User: A phenylalanine sits among the helices of a site on a terpene synthase from Chitinophaga oryzae. I want to understand how a 64-residue minibinder fits around it.

Target: MMEETPYKLKKEFPSLNNLLLVREYSIAMYPYGDPLEPSINFIVPDHISAHPFIRRLKMLMCRIIAIQNDFASIEKELAIDTEVLNIILVIRHQYKVSIEEACKEAMRIHDEYVNEFVELQQHLPDFGVHQKDMERFVHYMALMISGLEAWYHKGRSTRYKTPGAYPAPEYGRRVL

Starting binder: MSKKELIKKYEKVFEAHRELFANFLANPNEEKQEDYLKVSKELVEILARILKKISDDDDDDDDD

Structure prediction before any mutation:
Amino acid sequence: MMEETPYKLKKEFPSLNNLLLVREYSIAMYPYGDPLEPSINFIVPDHISAHPFIRRLKMLMCRIIAIQNDFASIEKELAIDTEVLNIILVIRHQYKVSIEEACKEAMRIHDEYVNEFVELQQHLPDFGVHQKDMERFVHYMALMISGLEAWYHKGRSTRYKTPGAYPAPEYGRRVL
Amino acid sequence: MSKKELIKKYEKVFEAHRELFANFLANPNEEKQEDYLKVSKELVEILARILKKISDDDDDDDDD
């Protein structure tokens, strides 16, 4: 379990940039119960995993998930006087704008990251002999972004069913 | 519309947003992008109404 950040202990808002960095680490450490590489029967070589393009995709995935979680939780978190790690509240505090303007800006940032993720997904660098496996890996990153929300809401919300999306088997949903 | 009704509407639109988002990521095109972004705007509008009602209720808490 992640220790509370210094910001929560001090009840101090981070800058927007620092918030995104903190959330990137928190999300990256969270989903180890179901790693993607075993699910697609492919181990990403270390030099590819360290590639700036792949690091950017992972950063985008983490930031997109973090912003979506903040939208899901803001109604409850607005009443908590120690909540300083919600992007909507950070934007309102940093830029001195209304809560309505903060919501609009948070969604704009989210949508900008989503558009970049899609553009990178469609224009992967040449990874040589690994090209098809890397295309599958990035495609399953997109599924993780979508499946993460459905996974948490399973049993209380709409099932994940998209025409042309991957119909995952229940126990082997992470296998191609 | 009450705060509780707005929250239920927000949850419904949030689910629609997630479905359109998943559909867009799975096989991107301009039509799916437009559908997704339209629901993103609706989600923000509903959320802003909820958060305004929370602020208005805080102004009235002395009466309770």

Advisor: That is the target's F71, which both binder helices touch. All structures and binding outcomes here are predictions from a modeled interface, not measurements. Each round changes the parent, the best design so far. Residues numbered above 64 are the target's, and the others mentioned are the binder's.

User: What does L25R do?

Advisor: L25, on the first helix, rests against A142 and I145. Arginine is predicted to impair binding severely. No reliable binding pose emerges, probably because a long, charged side chain suits this nonpolar patch poorly.

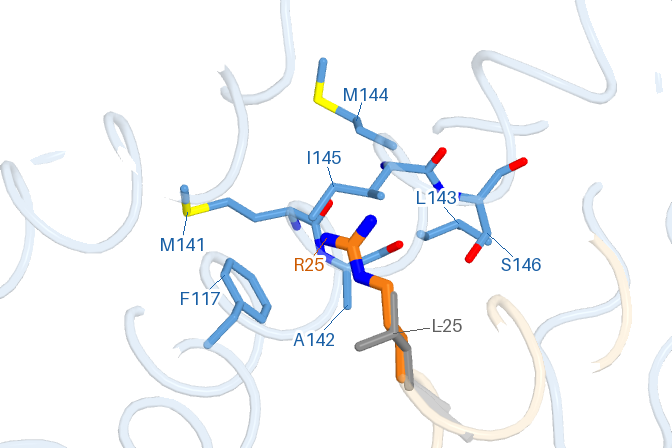
L25R overlaid on the parent's pose near A142 and I145, with the old side chain gray, the new one orange and target residues blue. The close-ups each come from a single predicted structure, whose polar contacts are dashed; the discussion ignores those that don't recur across predictions.

User: And F21D, a turn away?

Advisor: F21 lies against Q68, V114 and I145. The variant comes out far behind in the prediction and cannot be placed with confidence. Aspartate likely loses hydrophobic contact while burying a charge.

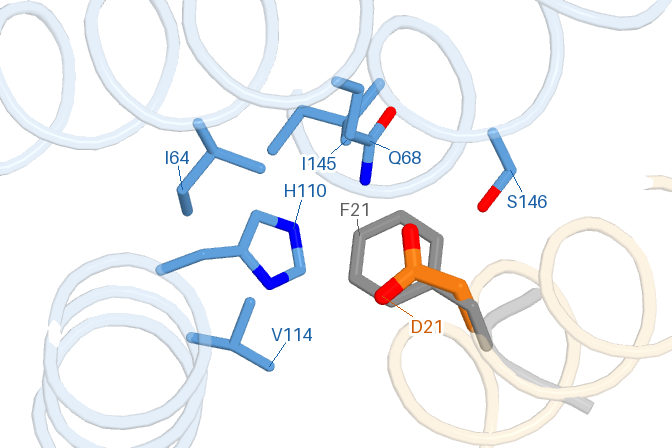
F21D overlaid on the parent's pose near Q68, V114 and I145.

User: What about Q33L, on the second helix?

Advisor: Q33 hydrogen-bonds to N115. Leucine is predicted to be damaging, and the pose becomes uncertain. Its side chain cannot form that bond, which may explain the loss.

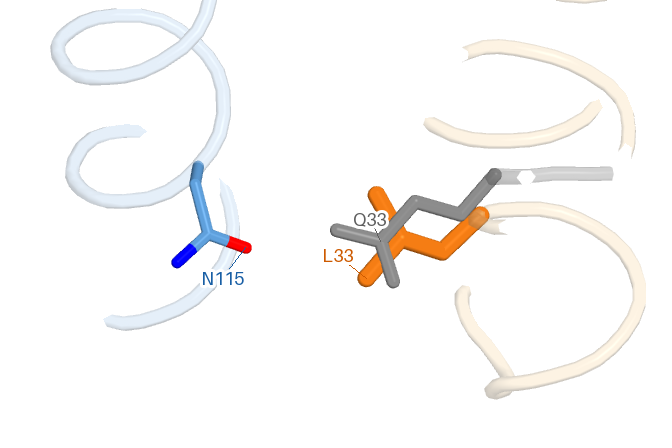
Q33L beside the target's N115.

User: How does Y10V fare?

Advisor: Y10 makes a hydrogen bond to the backbone of F71. Valine is predicted to impair binding, leaving no dependable pose. Being short and lacking a hydroxyl, it presumably cannot replace that anchor.

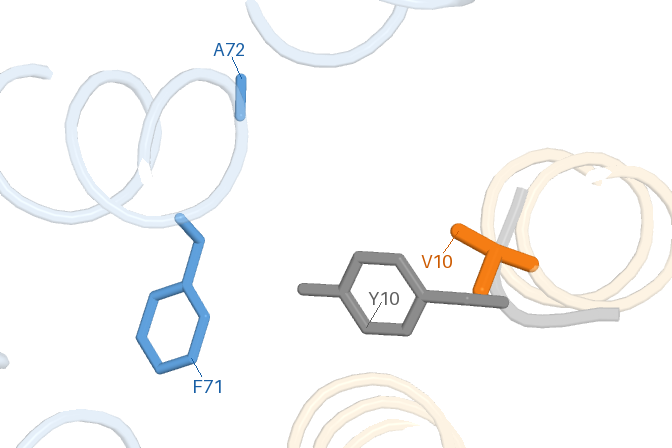
Y10V near the target's F71 and A72.

User: Suppose N23D, L47E and L51H come together?

Advisor: N23 has no steady partner, L47 touches F71, I74 and C103, and L51 touches I74, L78 and I99. The trio falls far behind in the prediction, with no trustworthy placement. Polar groups probably disrupt this hydrophobic patch, though the round isolates no single substitution.

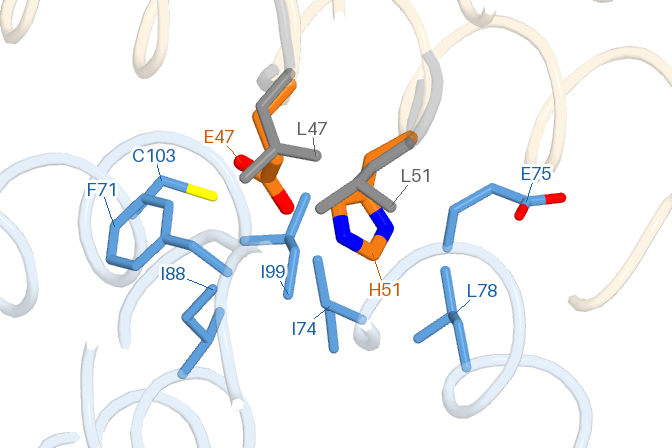
L47E and L51H overlaid on the parent's pose near F71, I74 and L78.

User: And L51R alone?

Advisor: This replaces the leucine nestled among I74, L78 and I99. It is predicted to be very damaging. The binder's position becomes unclear, likely because those hydrocarbon side chains offer nothing to stabilize a charge.

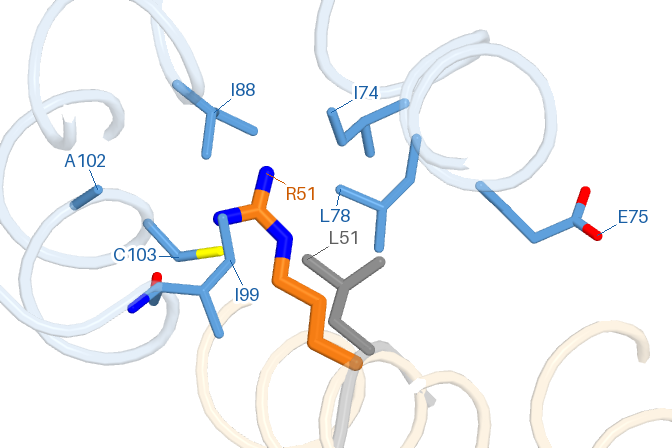
L51R overlaid on the parent's pose among I74, L78 and I99.

User: What happens with F21Y, A22R and V44D?

Advisor: F21 contacts Q68, V114 and I145, A22 grazes S146, and V44 sits against F71, C103, K104 and M107. Together the substitutions are predicted to impair binding, and no clear pose results. Burying aspartate at 44 is a plausible cause, but the other two may contribute.

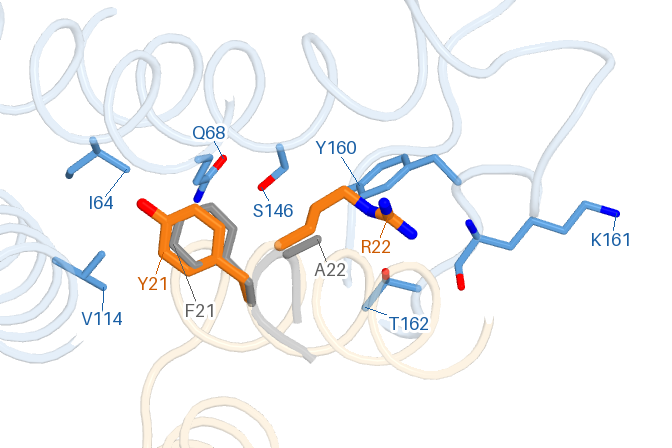
F21Y and A22R overlaid on the parent's pose near Q68, V114 and S146.

User: How about L25H?

Advisor: The parent is still the starting design, with L25 against A142 and I145. Histidine comes out far behind in the prediction, without a reliable pose. As with arginine, polarity seems unwelcome here, though shape may also matter.

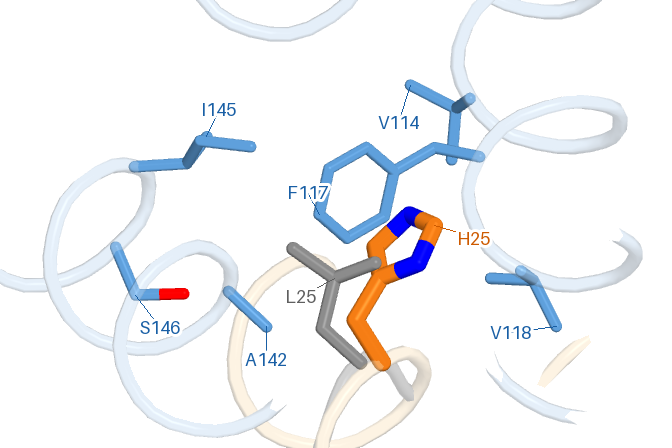
L25H overlaid on the parent's pose near A142 and I145.

User: What does R18M do?

Advisor: R18, on the first helix, leans on E149. Methionine is predicted to improve binding, so this variant becomes the parent. M18 lies against Q68 and S146 instead, suggesting that a flexible, uncharged chain settles there more easily.

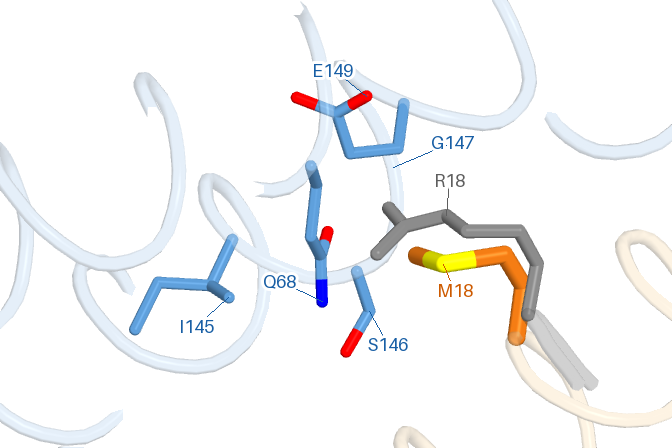
R18M with the target's Q68, S146 and E149.

User: And P28G, D35S and L47Q together?

Advisor: P28, in the loop between the helices, touches V118 and Q122. D35 has no lasting contact, and L47 meets F71, I74 and C103. The set is predicted to be highly damaging, and its pose is unresolved. Glycine may loosen the loop while glutamine puts an amide in a nonpolar patch, but their effects cannot be separated.

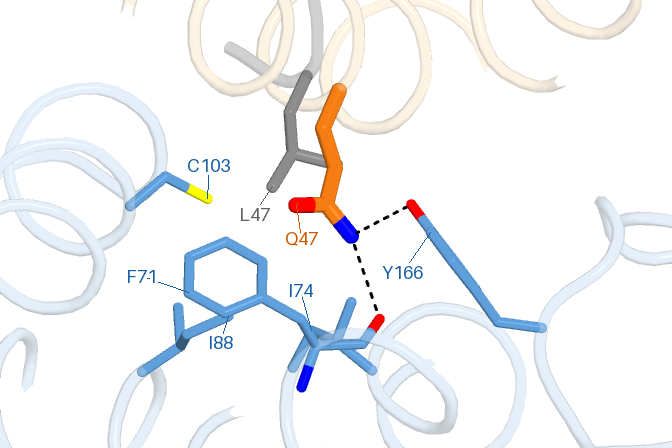
L47Q near the target's F71, I74 and C103.

User: What of E15D, F21P and L25F?

Advisor: E15 has no regular partner, while F21 touches Q68, V114, I145 and S146. L25 contacts A142 and I145, and its backbone hydrogen-bonds to Q121. The combination is predicted to impair binding greatly.

The binder shifts: P21 only brushes I145 and S146, F25 spreads across V114, F117, V118, A142 and I145, and D15 stays unengaged. H17 and L43 gain contact with M107 and S40 hydrogen-bonds to D111, but I54 leaves L78. Proline may distort the helix, or the bulkier F25 may displace it. New contacts need not mean a better fit.

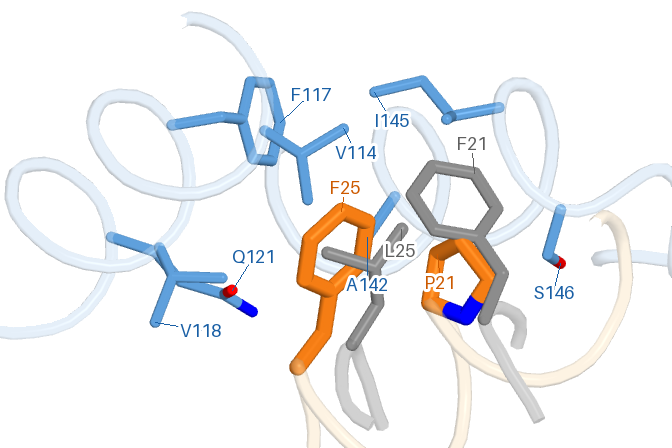
L25F and F21P near the target's V114, F117 and I145.

User: How does A48E turn out?

Advisor: A48, on the second helix, sits against E100. The prediction puts glutamate far behind, with no convincing pose. Crowding and repulsion between the two acids are likely reasons.

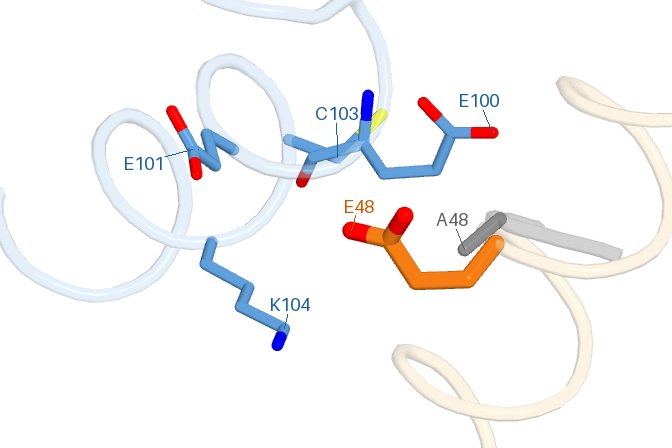
A48E overlaid on the parent's pose near E100 and K104.

User: What about L20K, I50V and S55E?

Advisor: Neither L20 nor S55 consistently touches the target, and I50 grazes E75. The set is predicted to be advantageous, and all three join R18M in the parent. E55 rests on L78 and forms a salt bridge with R92, while K20 stays free and V50 still grazes E75. The new contacts suggest a reason, although E55 is not tested alone.

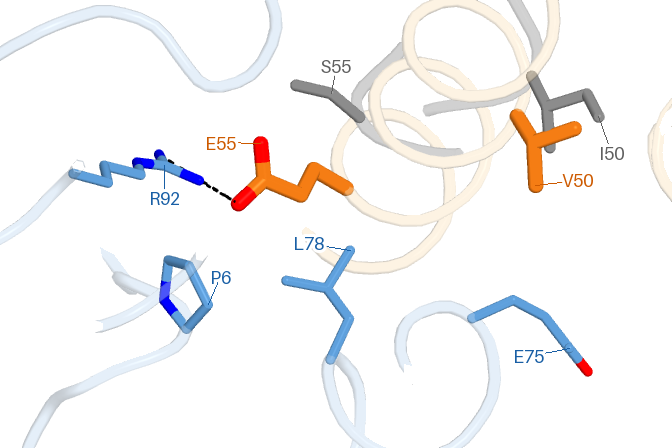
S55E and I50V with the target's E75, L78 and R92.

User: And A48G?

Advisor: A48 still touches E100. Glycine is predicted to be tolerated, with no gain, so the parent stays. G48 hardly reaches E100, but K52 now contacts it, perhaps compensating for the missing methyl group.

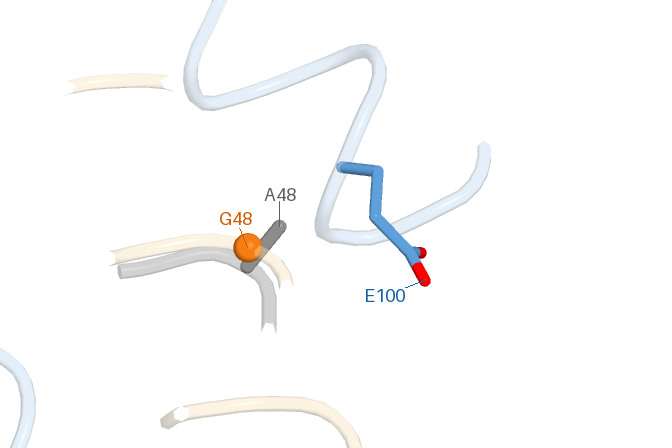
A48G beside the target's E100.

User: What does S40K do?

Advisor: S40, midway along the second helix, lies against M107. Lysine comes out behind in the prediction. It keeps M107 and adds a salt bridge with D111, yet I7 loses E75, F24 loses V114, and Q33 loses its bond to N115. The longer chain may nudge the surfaces apart.

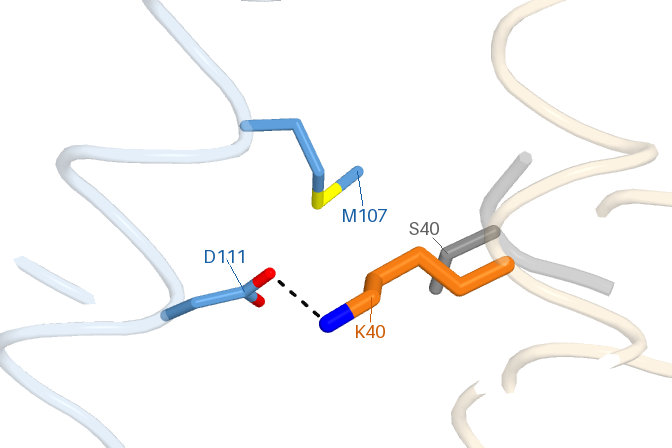
S40K with the target's M107 and D111.

User: And L37K, a turn away?

Advisor: L37 only skims D111 in this parent. Predicted binding is essentially unchanged, and leucine is kept. K37 finds no steady partner despite the nearby acid, suggesting a peripheral position.

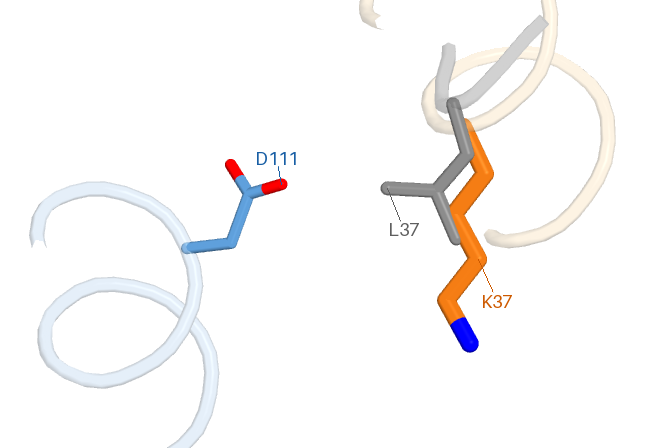
L37K near the target's D111.

User: How does E55I fare?

Advisor: E55 touches L78 and pairs with R92. Isoleucine comes out level in the prediction, so glutamate stays. I55 contacts L78 and I99, and this hydrophobic packing apparently offsets the lost salt bridge.

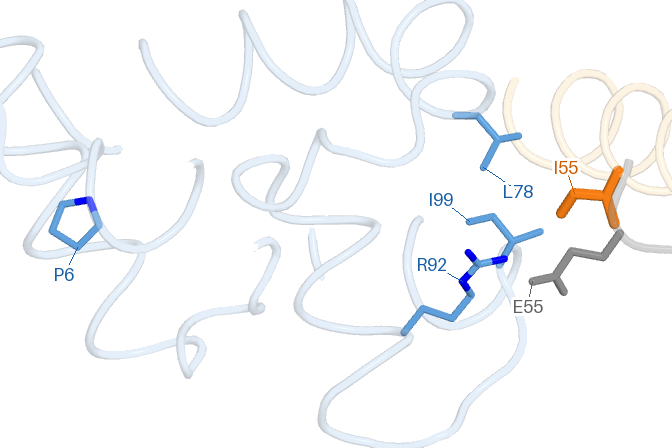
E55I with the target's L78, R92 and I99.

User: What happens with A26Q, L43F and D63N?

Advisor: A26 brushes H139, L43 lightly touches F71 and M107, and D63 has no stable contact. The set is predicted to be neutral and is not carried forward. Q26 hydrogen-bonds to the backbone of A142 and touches L143, F43 sits more fully against F71 and M107, and N63 remains free. I7 loses E75, but the contacts do not clearly explain why the additions bring no gain.

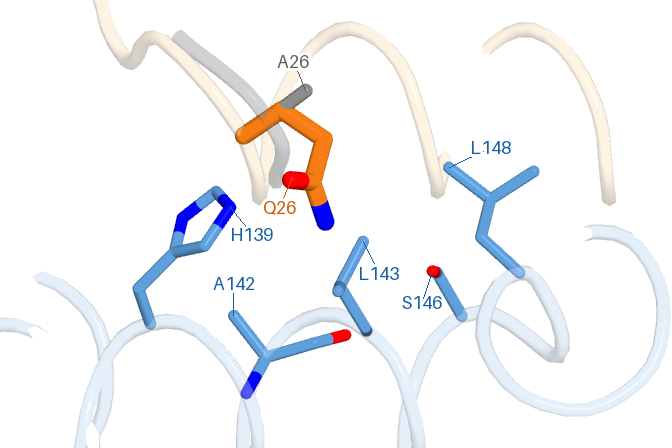
A26Q near the target's H139, A142 and L143.

User: And F21L?

Advisor: In this parent, F21 contacts H110, V114, I145 and S146. Leucine is predicted to improve binding and is kept. L21 retains only V114, and I7 loses E75, so the contacts do not explain the gain. Possibly a smaller, helix-friendly hydrophobic residue fits with less strain.

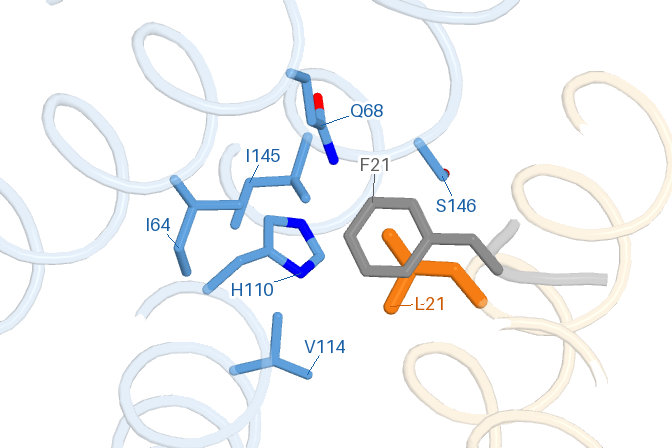
F21L among the target's H110, V114, I145 and S146.

User: Which design is best overall, and what does this target want?

Advisor: The best carries R18M, L20K, F21L, I50V and S55E. It comes out far ahead of the start in the prediction, with a confidently modeled interface.

Final binder: MSKKELIKKYEKVFEAHMEKLANFLANPNEEKQEDYLKVSKELVEILARVLKKIEDDDDDDDDD

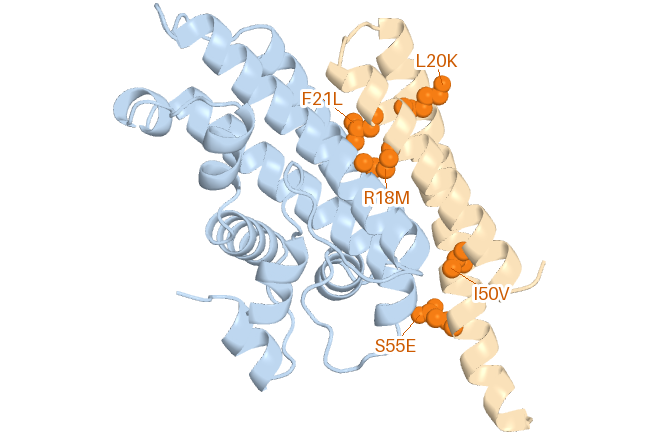
The final complex, with the target pale blue, the binder pale orange and side chains that differ from the start as orange spheres.

The predictions favor nonpolar side chains on two patches. Binder residues F14, V44, L47, L51 and I54 cover the surface around the target's F71, I74 and L78, while L21, F24, L25 and P28 cover V114, V118, A142 and I145. Leucine is preferred to phenylalanine at 21, and methionine to arginine at 18.

They also favor keeping the hydrogen bonds of Y10 and Q33; Y36 bonds to H110 and D111 but is never varied. Positions 40 and 48 appear to suit small side chains, while 55 accepts either glutamate reaching R92 or isoleucine reaching I99.

The predictions disfavor charged or polar replacements at 21, 25 and 51, an acid facing E100, and lysine at 40. Polar residues at 44 and 47 and proline within the first helix also look risky, though that evidence comes only from combined substitutions.